The target is a DUF1902 domain-containing protein from Hyphomicrobiales, a small protein of a family whose name marks its function as unknown; the chain used here may be only one domain of it. The binder is an antibody Fv, a heavy and a light variable domain. The structures are computed models, and whether a change strengthens, weakens or preserves binding was also judged by calculation, not by measurement.

Target sequence: MSYVVKVGFDESERRYFVICSDVPGLHIEADSFEEFVEAVQDVAPDLVGAHPEGCRLRFEREVALTG

Starting design: VH: QVQLVQSGAEVKKPGSSVKVSCKASGGTVSKYPVSWVRQAPGQGLEWMGWIIIKLGTTNYAQKFQGRVIITADESSNTAYMELNSLKSEDTAVYYCAKAGGGNGGPEYDNDDEYKIIWGQGTMVTVSS VL: DIVLTQTPLSLPVSLGDQASISCRSSQSVLDYYGNDLLHWYLQKPGQSPKLLIYKASNRYSGVPDRFSGSGSGTDFTLKISRVEAEDLGVYFCSQEGPRARYTFGAGTKLELK

Co-folded model of the target and the binder:
Amino acid sequence: MSYVVKVGFDESERRYFVICSDVPGLHIEADSFEEFVEAVQDVAPDLVGAHPEGCRLRFEREVALTG
Amino acid sequence: QVQLVQSGAEVKKPGSSVKVSCKASGGTVSKYPVSWVRQAPGQGLEWMGWIIIKLGTTNYAQKFQGRVIITADESSNTAYMELNSLKSEDTAVYYCAKAGGGNGGPEYDNDDEYKIIWGQGTMVTVSS
Amino acid sequence: DIVLTQTPLSLPVSLGDQASISCRSSQSVLDYYGNDLLHWYLQKPGQSPKLLIYKASNRYSGVPDRFSGSGSGTDFTLKISRVEAEDLGVYFCSQEGPRARYTFGAGTKLELK
């Protein structure tokens, strides 16, 4: 079972942010993707509450095929 | 169960700064955005920005960018809002508020996640 | 930032009247799941705002059924079927934008004629 976090990037502030997620109330922003993932892992368990063992986070970010 | 208690009223002179505190009780509050919202006498509400106490991450309203500094102390579960270069137009009640948990999936969504939990408000008066 | 425009700004009524308040947003307030993140609050003098309607049309617990919300996308309406004295005060719409960036309408003062 995976909780999906759709990830956006604000070009003007150069910050990652949450577009939407399966984690209720999740509003994490960070300057690097590594920091973003760490911050989400830090707060998400309390926001989700009770959850099965072996739950996973799935981070989704779409980029244009040609860049 | 979740409570936000703010510091007391302040009277300030133009050009000075004010720092309002907001102490949260409730462990999960530190992991949600805590917003600052102000209301001038007889006026509407203005969202100023938020902080996540546990992380120190902030997001500011465009109008207040550069004038407001929102900080937190995780150990005391307290958020702070500092507004600089005060003018008479900054006279208002300043609220801290725990923002709702919208954008959750349907399975985790409930009525109370859309309720904003407000502090009692802090009157800041700017006069010469 | 999303701008919310409320009309009217002042709504004089007699007790028992129906009241209708409009909120229009500068852009869609739909979230990823298709919910309109548009909420209605009542603020009485000296009090913080209290939630009435969330997600455009859902009454919050304990709110009388004379309050109803409708609309989607950018145009929203709050209706009070029979105004009571306890309903007097200022009504705000609010939106919960991406990244938890809130905005509020200017408010509608519901007052006795």
């Amino acid at each position: 079972m995976s909780y999906v976090v759709k990830v956006g990037f604000d070009e003007s502030e150069r910050r990652y942010f949450v577009i939407c997620s399966d984690v209720p109330g999740l509003h994490i922003e960070a300057d690097s993707f590594e920091e973003f993932v760490e911050a989400v892992q830090d707060v998400a368990p309390d926001l989700v509450g009770a959850h099965p063992e072996g739950c996973r986070l799935r981070f989704e970010r779409e980029v244009a095929l040609t860049g | 169960q979740v409570q936000l208690v703010q510091s007391g009223a302040e009277v300030k002179k133009p050009g000075s700064s004010v720092k309002v505190s907001c102490k949260a009780s409730g462990g999960t509050v530190s992991k949600y955005p805590v917003s600052w919202v102000r209301q001038a006498p007889g006026q509407g509400l203005e969202w100023m920005g938020w902080i996540i106490i546990k992380l120190g991450t902030t997001n500011y309203a465009q109008k207040f960018q550069g004038r407001v500094i929102i900080t937190a102390d995780e150990s005391s579960n307290t958020a702070y809002m500092e507004l600089n270069s005060l003018k008479s137009e900054d006279t208002a009640v300043y609220y801290c508020a725990k923002a709702g948990g919208g954008n959750g999936g349907p399975e985790y969504d409930n009525d109370d996640e859309y309720k904003i939990i407000w502090g009692q408000g802090t009157m800041v008066t700017v006069s010469s | 930032d999303i701008v919310l425009t409320q009309t009217p700004l002042s709504l004089p009524v007699s007790l028992g009247d129906q009241a209708s308040i409009s909120c229009r947003s500068s852009q869609s307030v739909l979230d990823y799941y298709g919910n309109d993140l548009l909420h209605w609050y009542l603020q009485k003098p000296g009090q913080s705002p209290k939630l009435l309607i969330y997600k455009a049309s859902n009454r919050y617990s304990g709110v009388p059924d004379r309050f109803s919300g409708s609309g989607s996308g950018t145009d929203f309406t709050l209706k009070i079927s029979r105004v009571e004295a306890e309903d007097l005060g200022v009504y705000f719409c609010s939106q919960e934008g991406p990244r938890a960036r809130y905005t509020f309408g200017a408010g509608t003062k519901l007052e006795l004629k």

Residues are numbered sequentially along each chain, not by an antibody scheme.

The site combines strands, loops and a helix. Its strands offer target Tyr3, Lys6, Asp10, Arg15, Phe17, Val18, Ile19, Cys20 and Ser21. Loops add Met1, Glu13, Asp22, Pro24, Gly25, His27, Ile28 and Glu29, and helical positions add Ala39, Asp42, Val43, Asp46 and Leu47. It is a mixed surface: greasy patches among many acids, with a few basic residues.

In the starting model, the heavy chain covers the helix and the loops, with Lys31 and Lys54 pairing with target Asp46 and Asp42. The light chain sits over the strands, where Arg99 meets target Asp10, Glu13 and Glu29.

### Trial 1: heavy G105N

Heavy G105N, in CDR-H3, is predicted to stabilize the complex, and it becomes the baseline. Gly105 only grazes target Ser21 and Asp22. Asn105 forms a backbone-to-backbone hydrogen bond with Ser21, and a hydrogen bond and close contact with Asp22. Nearby, heavy Asn103 now touches target Cys20, while heavy Tyr108 leaves Pro24. The likely reason is that Asn brings a polar side chain to a polar stretch where Gly has none.

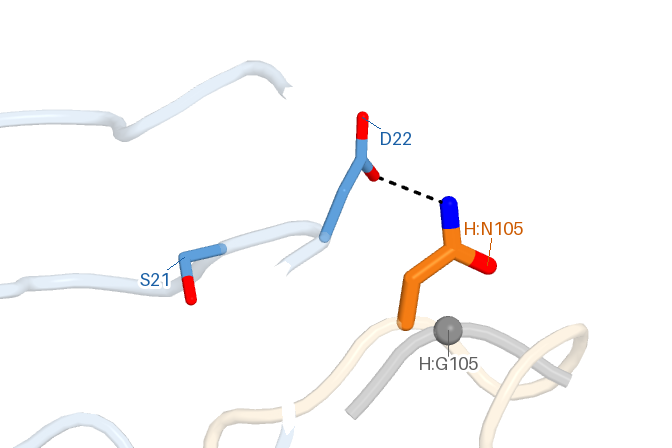
Heavy G105N with target Ser21 and Asp22; the old side chain is gray, the new one orange and the target's residues blue. Dashes in these pictures mark polar contacts in a single prediction; only those that persist from model to model count as bonds in the text.

### Trial 2: heavy T58P/N105D/Y108W, light Y32E

Heavy T58P/N105D/Y108W with light Y32E comes out far behind in the prediction, so the baseline stands. Light Glu32, in CDR-L1, does gain a salt bridge to target Lys6, and heavy Pro58 keeps its backbone hydrogen bond to Arg15. But Asp105 and Trp108 lose the contacts that Asn105 and Tyr108 make with Asp22, and the whole binder settles differently on the target. One plausible contributor is charge: Asp105 puts a second acid near target Asp22. The four changes cannot be separated.

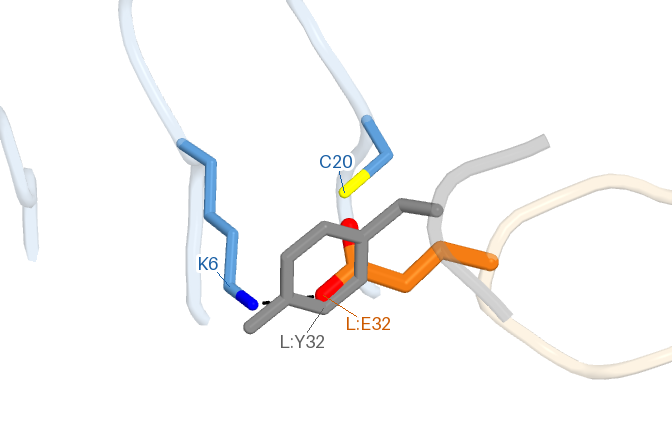
Light Y32E with target Lys6 and Cys20.

### Trial 3: heavy K54S/N59L/N103L/G104H

For heavy K54S/N59L/N103L/G104H, predicted affinity is about level with the baseline, which is kept. In CDR-H2, Ser54 gives up the salt bridge to target Asp42, and Leu59 gives up the hydrogen bond to Glu29. In CDR-H3, Leu103 loses the backbone bond to Ser21 but lies lightly against Ile19, Cys20 and His27, while His104 gains contact with Pro24. Perhaps these new contacts offset the polar losses, though the model cannot show that they do.

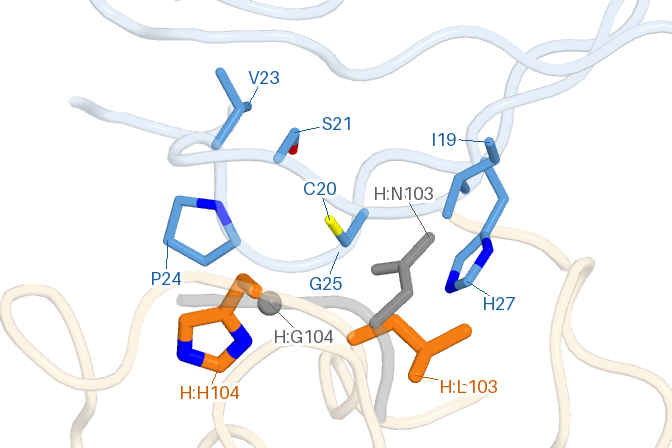
Heavy N103L and G104H with target Ile19, Cys20, Ser21, Val23, Pro24, Gly25 and His27.

### Trial 4: heavy N103R/N105S, light Y33V/P98R

Heavy N103R/N105S with light Y33V/P98R is disfavored by the calculation, and the baseline stays. Arg103 only grazes target Pro24, whereas Asn103 holds Cys20 and Ser21. Ser105 loses the bonds to Ser21 and Asp22. On the light chain, Val33 drops the contact Tyr33 makes with Cys20, and position 98 is free of the target before and after. Shorter side chains at heavy 105 and light 33 probably reach less of the surface, but no single change can be blamed.

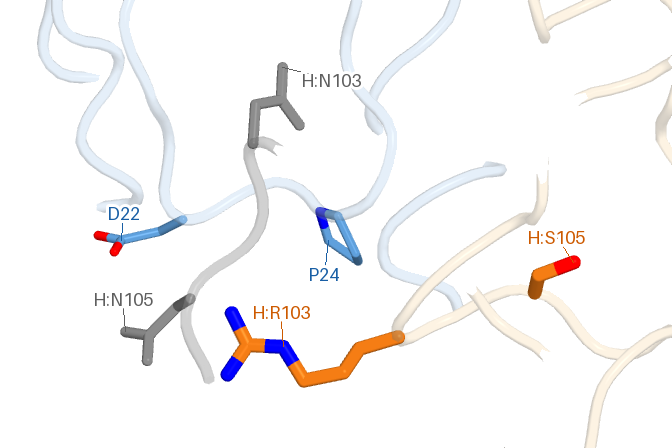
Heavy N103R and N105S with target Asp22 and Pro24, the old binder laid onto the new model.

### Trial 5: light Y60F

Light Y60F, in CDR-L2, leaves predicted affinity essentially unchanged, and the baseline is kept. Neither Tyr60 nor Phe60 makes a lasting contact with the target. The change removes one hydroxyl group away from the interface, which fits the flat result.

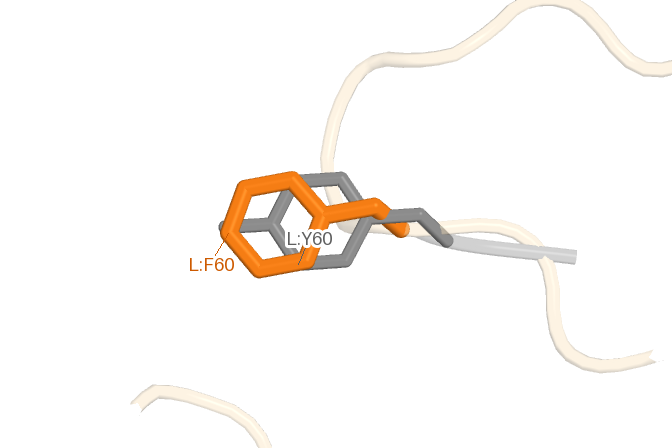
Light Y60F, with no target residue close enough to be drawn.

### Trial 6: light R99N

With light R99N, in CDR-L3, predicted affinity falls sharply; the baseline is unchanged. In the baseline, Arg99 lies against target Asp10 and Phe17 and forms salt bridges with Asp10 and Glu29. The model does not place Asn99 reliably, so its own contacts cannot be read. The simplest inference is that neutral Asn cannot replace a positive charge among acids.

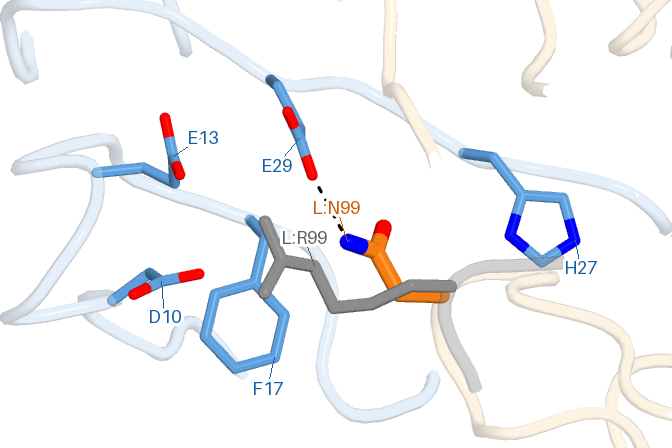
Light R99N with target Asp10, Glu13, Phe17, His27 and Glu29.

### Trial 7: heavy W50R/N103W/Y108L, light P98S

Heavy W50R/N103W/Y108L with light P98S is predicted to destabilize the complex strongly, so the baseline remains. Arg50, in CDR-H2, gains a salt bridge to target Glu29 in place of Trp50's contact with it. Trp103 moves to His27, giving up Cys20 and the backbone bond to Ser21. Leu108 touches Tyr3 and Asp22 but not Met1, and Ser98 stays clear of the target, as Pro98 does. The lost Asn103 contacts may matter, but the set does not isolate them.

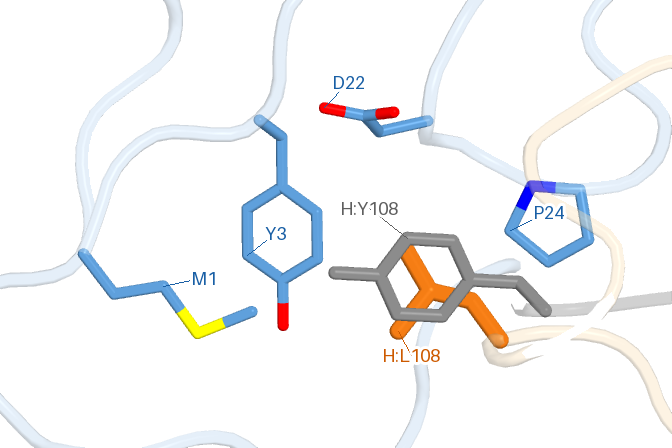
Heavy Y108L with target Met1, Tyr3, Asp22 and Pro24.

### Trial 8: heavy P33Q

Heavy P33Q, in CDR-H1, comes out behind the baseline in the prediction and is not carried forward. On its own contacts it looks like a gain: Gln33 still touches target His27 and adds a hydrogen bond to its backbone. Heavy Thr57 also picks up a hydrogen bond to the backbone of Glu29, but heavy Asn59 loses its own bond to Glu29. Light Arg99 now sits near target Arg15, and that like-charge approach may contribute to the fall.

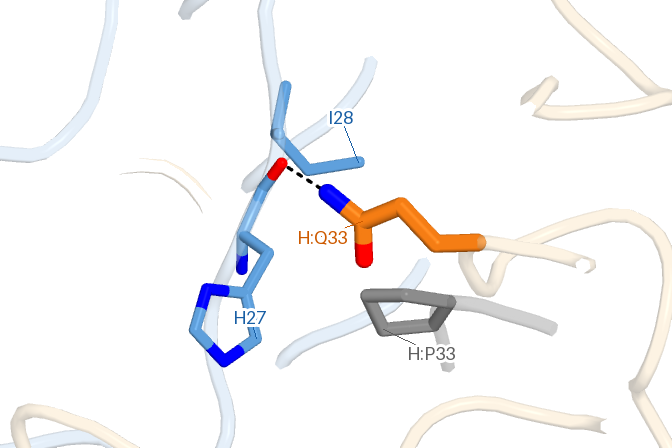
Heavy P33Q with target His27 and Ile28.

### Trial 9: heavy T57I/E113L/I116P, light Y60F

Heavy T57I/E113L/I116P with light Y60F is favored by the calculation, and all four changes pass into the new baseline. In CDR-H2, Thr57 touches target Glu29; Ile57 touches Ile28 as well. In CDR-H3, Glu113 only skims Pro24, while Leu113 settles against Pro24 and Gly25. Positions heavy 116 and light 60 make no lasting contact before or after, and Y60F alone was neutral in trial 5. Added greasy contact at 57 and 113 is the likeliest reason, though their shares are unknown.

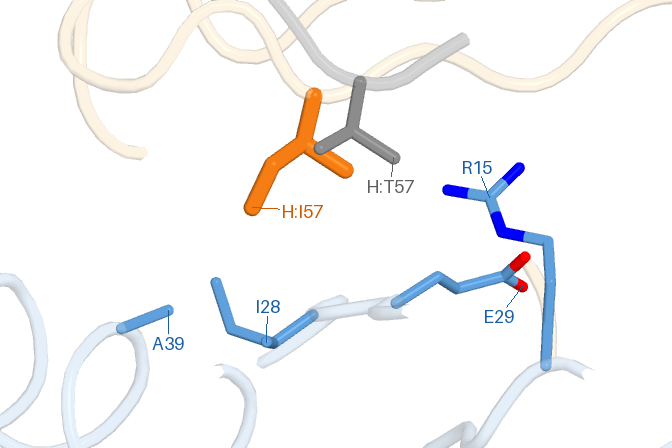
Heavy T57I with target Arg15, Ile28, Glu29 and Ala39.

### Trial 10: light R99G

Light R99G is strongly disfavored by the calculation, and the baseline holds. Arg99 now bridges target Asp10, Glu13 and Glu29 and lies against Phe17. Gly99 merely skims Phe17, Val18, His27 and Glu29. A new contact between heavy Asn59 and Glu29 does not make up the difference. Gly has neither the charge nor the reach to answer these acids.

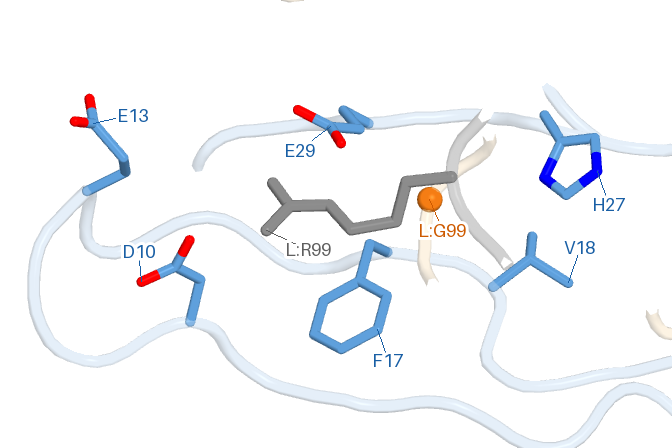
Light R99G with target Asp10, Glu13, Phe17, Val18, His27 and Glu29.

### Trial 11: heavy Y32H

Heavy Y32H, in CDR-H1, is predicted to bind about as well as the baseline, which stays in place. His32 keeps Tyr32's contacts with target Gly25 and Leu47 and adds a hydrogen bond to the backbone of Gly25. Heavy Lys31 also reaches Leu47, and heavy Asn103 reaches Ile19. Both side chains are aromatic with a polar group, which may be why the swap is tolerated; the extra contacts bring no predicted gain.

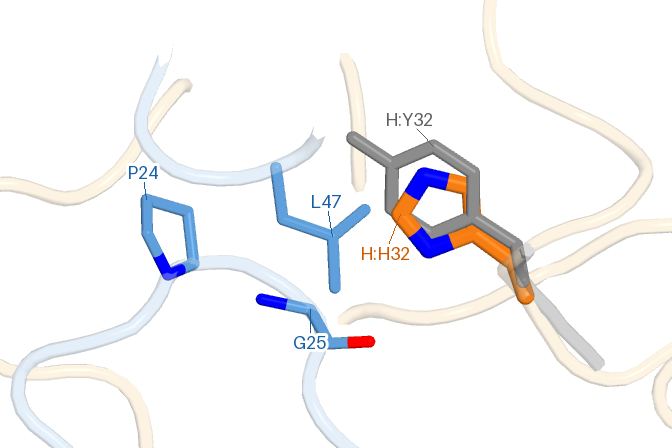
Heavy Y32H with target Pro24, Gly25 and Leu47.

### Trial 12: heavy G102F/Y108W/L113V, light R99Y

For heavy G102F/Y108W/L113V with light R99Y, predicted affinity decreases greatly, and the baseline is retained. None of the four new residues is placed reliably, so their contacts cannot be compared with the old ones. Those are Tyr108 on target Met1, Tyr3 and Asp22, Leu113 on Pro24 and Gly25, and Arg99 among its acids. Losing the Arg99 charge is a reasonable suspect, given trials 6 and 10, but the other changes may add to the damage.

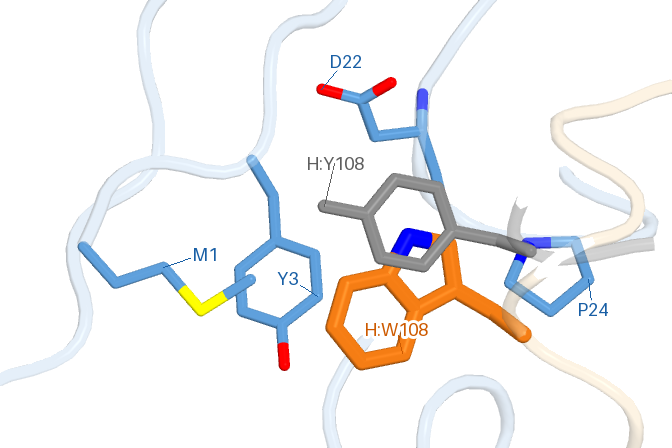
Heavy Y108W with target Met1, Tyr3, Asp22 and Pro24.

### Trial 13: heavy K31Y/N105G/Y108S/L113E

Heavy K31Y/N105G/Y108S/L113E is predicted to destabilize the complex, leaving the baseline as it was. Tyr31 does well locally: it touches target Val43, Asp46 and Leu47 and replaces Lys31's salt bridge to Asp46 with a hydrogen bond. Gly105, Ser108 and Glu113, however, all lose lasting contact with the target. Heavy Lys54 also drops its salt bridge to Asp42, and light Ala100 leaves His27. The smaller residues at 105 and 108 probably leave much of the CDR-H3 contact unfilled.

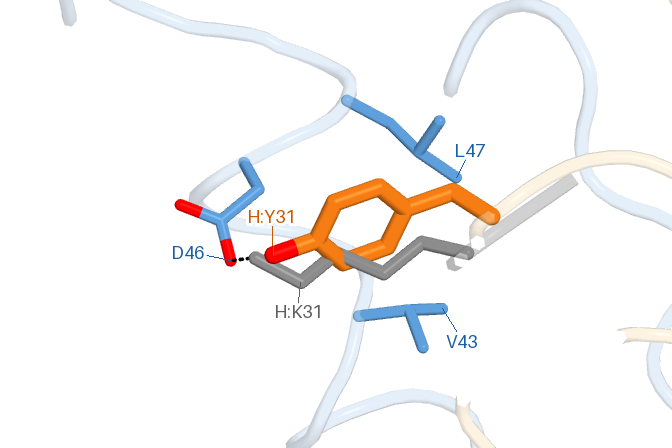
Heavy K31Y with target Val43, Asp46 and Leu47.

### Trial 14: light R99Y

Light R99Y, tested alone, falls far behind the baseline in the prediction, and the baseline stays. Tyr99 keeps the contact with target Phe17 but loses Asp10 and the salt bridges to Asp10, Glu13 and Glu29. Heavy Asn59 also loses its hydrogen bond to Glu29. An aromatic ring can suit Phe17, but it carries no positive charge for the acids.

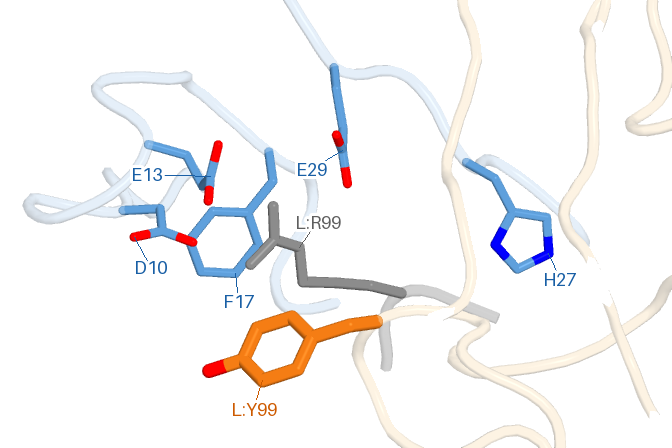
Light R99Y with target Asp10, Glu13, Phe17, His27 and Glu29.

### Trial 15: heavy P33I/I57L/G104D/Y108D

Heavy P33I/I57L/G104D/Y108D brings a large drop in predicted affinity, so the baseline is kept. Ile33 still touches target His27, and Leu57 still touches Ile28 and Glu29. Asp104 and Asp108 hold nothing, and Tyr108's contacts with Met1, Tyr3 and Asp22 are gone. The binder also shifts on the target: heavy Leu55 leaves Ala39 and Asp42, and heavy Tyr32 leaves Gly25. An acid at 108, near target Asp22, may be part of the cause.

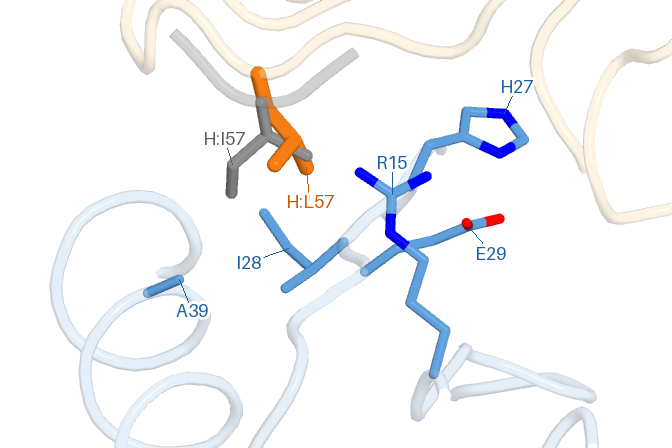
Heavy I57L with target Arg15, His27, Ile28, Glu29 and Ala39.

### Trial 16: heavy I57L/N105Y/L113E, light Y32H

Heavy I57L/N105Y/L113E with light Y32H is heavily disfavored by the calculation; the baseline does not move. Leu57 again matches Ile57's contacts. Tyr105 touches target Pro24 but loses Ser21 and Asp22, Glu113 loses Pro24 and Gly25, and light His32 keeps Cys20 but not Lys6 or Ile19. Heavy Lys54 now pairs with Asp46, while Lys31 gives up its salt bridge there for a hydrogen bond to the backbone. Charged Glu113 is a poor match for the greasy contact Leu113 makes, but the other losses may matter as much.

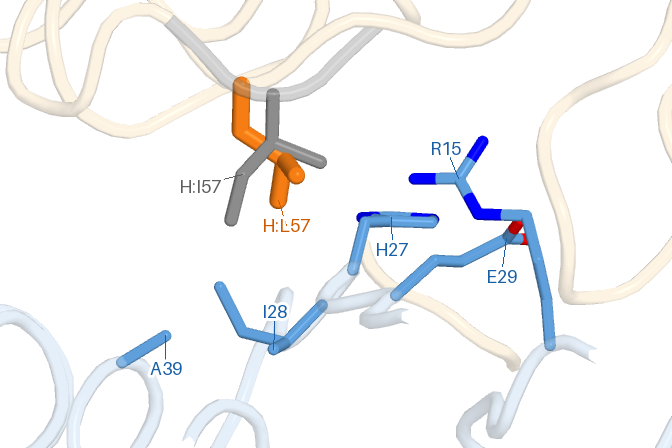
Heavy I57L with target Arg15, His27, Ile28, Glu29 and Ala39, here alongside N105Y, L113E and light Y32H.

### Trial 17: heavy N105G/Y108S/L113E, light P98L

Heavy N105G/Y108S/L113E with light P98L lowers predicted affinity, and the baseline stays. Light Leu98 gains contact with target Ile19, and heavy Lys54 gains a salt bridge to Asp46. Against that, Gly105 and Glu113 barely reach Ser21 and Pro24, Ser108 reaches nothing, and heavy Asn103 leaves Cys20. The same three heavy changes accompany the fall in trial 13, so together they are the likely burden.

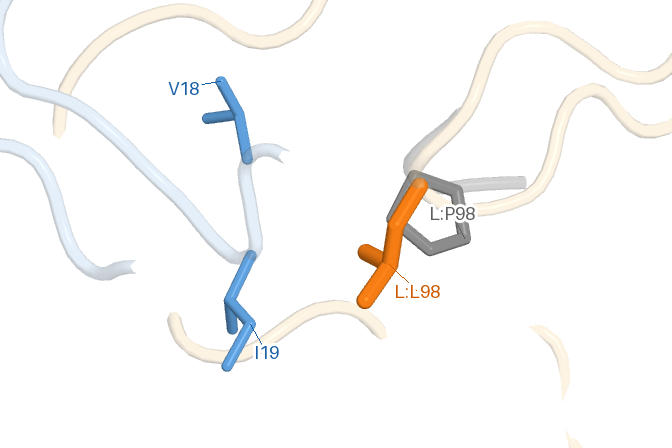
Light P98L with target Val18 and Ile19.

### Trial 18: heavy L55V

Heavy L55V, in CDR-H2, makes little difference to predicted affinity, and the baseline is not replaced. Val55 keeps target Asp42 but loses Ala39 and Val43, as might be expected of a shorter greasy side chain. Heavy Lys54 moves onto Val43. Heavy Lys31 trades its salt bridge to Asp46 for a hydrogen bond to that residue's backbone and shifts from Val43 to Leu47, and heavy Tyr32 leaves Gly25. These exchanges may roughly cancel.

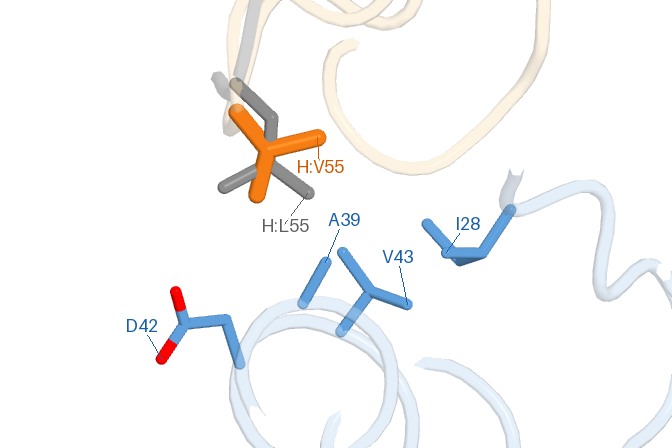
Heavy L55V with target Ile28, Ala39, Asp42 and Val43.

### The best design

The best design overall is the trial 9 baseline: the starting design with heavy T57I/G105N/E113L/I116P and light Y60F. It is predicted to bind far better than the start.

Final design: VH: QVQLVQSGAEVKKPGSSVKVSCKASGGTVSKYPVSWVRQAPGQGLEWMGWIIIKLGITNYAQKFQGRVIITADESSNTAYMELNSLKSEDTAVYYCAKAGGGNGNPEYDNDDLYKPIWGQGTMVTVSS VL: DIVLTQTPLSLPVSLGDQASISCRSSQSVLDYYGNDLLHWYLQKPGQSPKLLIYKASNRFSGVPDRFSGSGSGTDFTLKISRVEAEDLGVYFCSQEGPRARYTFGAGTKLELK

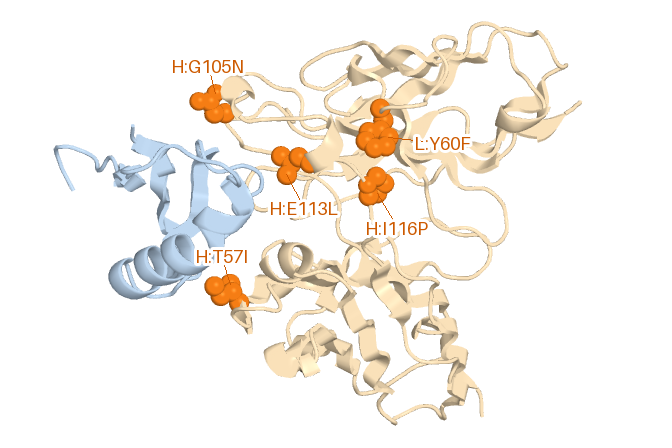
The whole final complex, with the target pale blue, the binder pale orange and the side chains that differ from the start shown as orange spheres.

### What this target wants from a binder

The predictions most clearly favor an arginine at light 99, facing target Asp10, Glu13 and Glu29 and resting on Phe17. Asn, Gly and Tyr each cost a great deal there when tried alone, so both reach and positive charge seem to be needed.

In CDR-H3, the predictions favor Asn at heavy 105, beside target Ser21 and Asp22. It improves on Gly in a test of its own; Asp, Ser, Gly and Tyr later appear only in combinations that fall. Tyr at heavy 108, against Met1, Tyr3 and Asp22, and a greasy Leu at heavy 113, against Pro24 and Gly25, are also favored, but less certainly, because their replacements were never tested alone.

In CDR-H2, Ile at heavy 57 suits Ile28 and arrives with a predicted gain. Leu makes the same contacts but appears only in losing sets, so its own effect is unknown. Pro at heavy 33 is preferred to Gln. Heavy 32 accepts His and heavy 55 accepts Val with little change, so both leave room for variation. Heavy 54 and 59 may do so too, since their polar contacts were lost without a net penalty in one combined trial.

What to avoid, on these predictions, is losing the positive charge at light 99 and, more tentatively, placing acids at heavy 105, 108 or 113 or trimming 105 and 108 to small residues. A new hydrogen bond or salt bridge is not enough by itself: several losing designs gained one while giving up contacts elsewhere.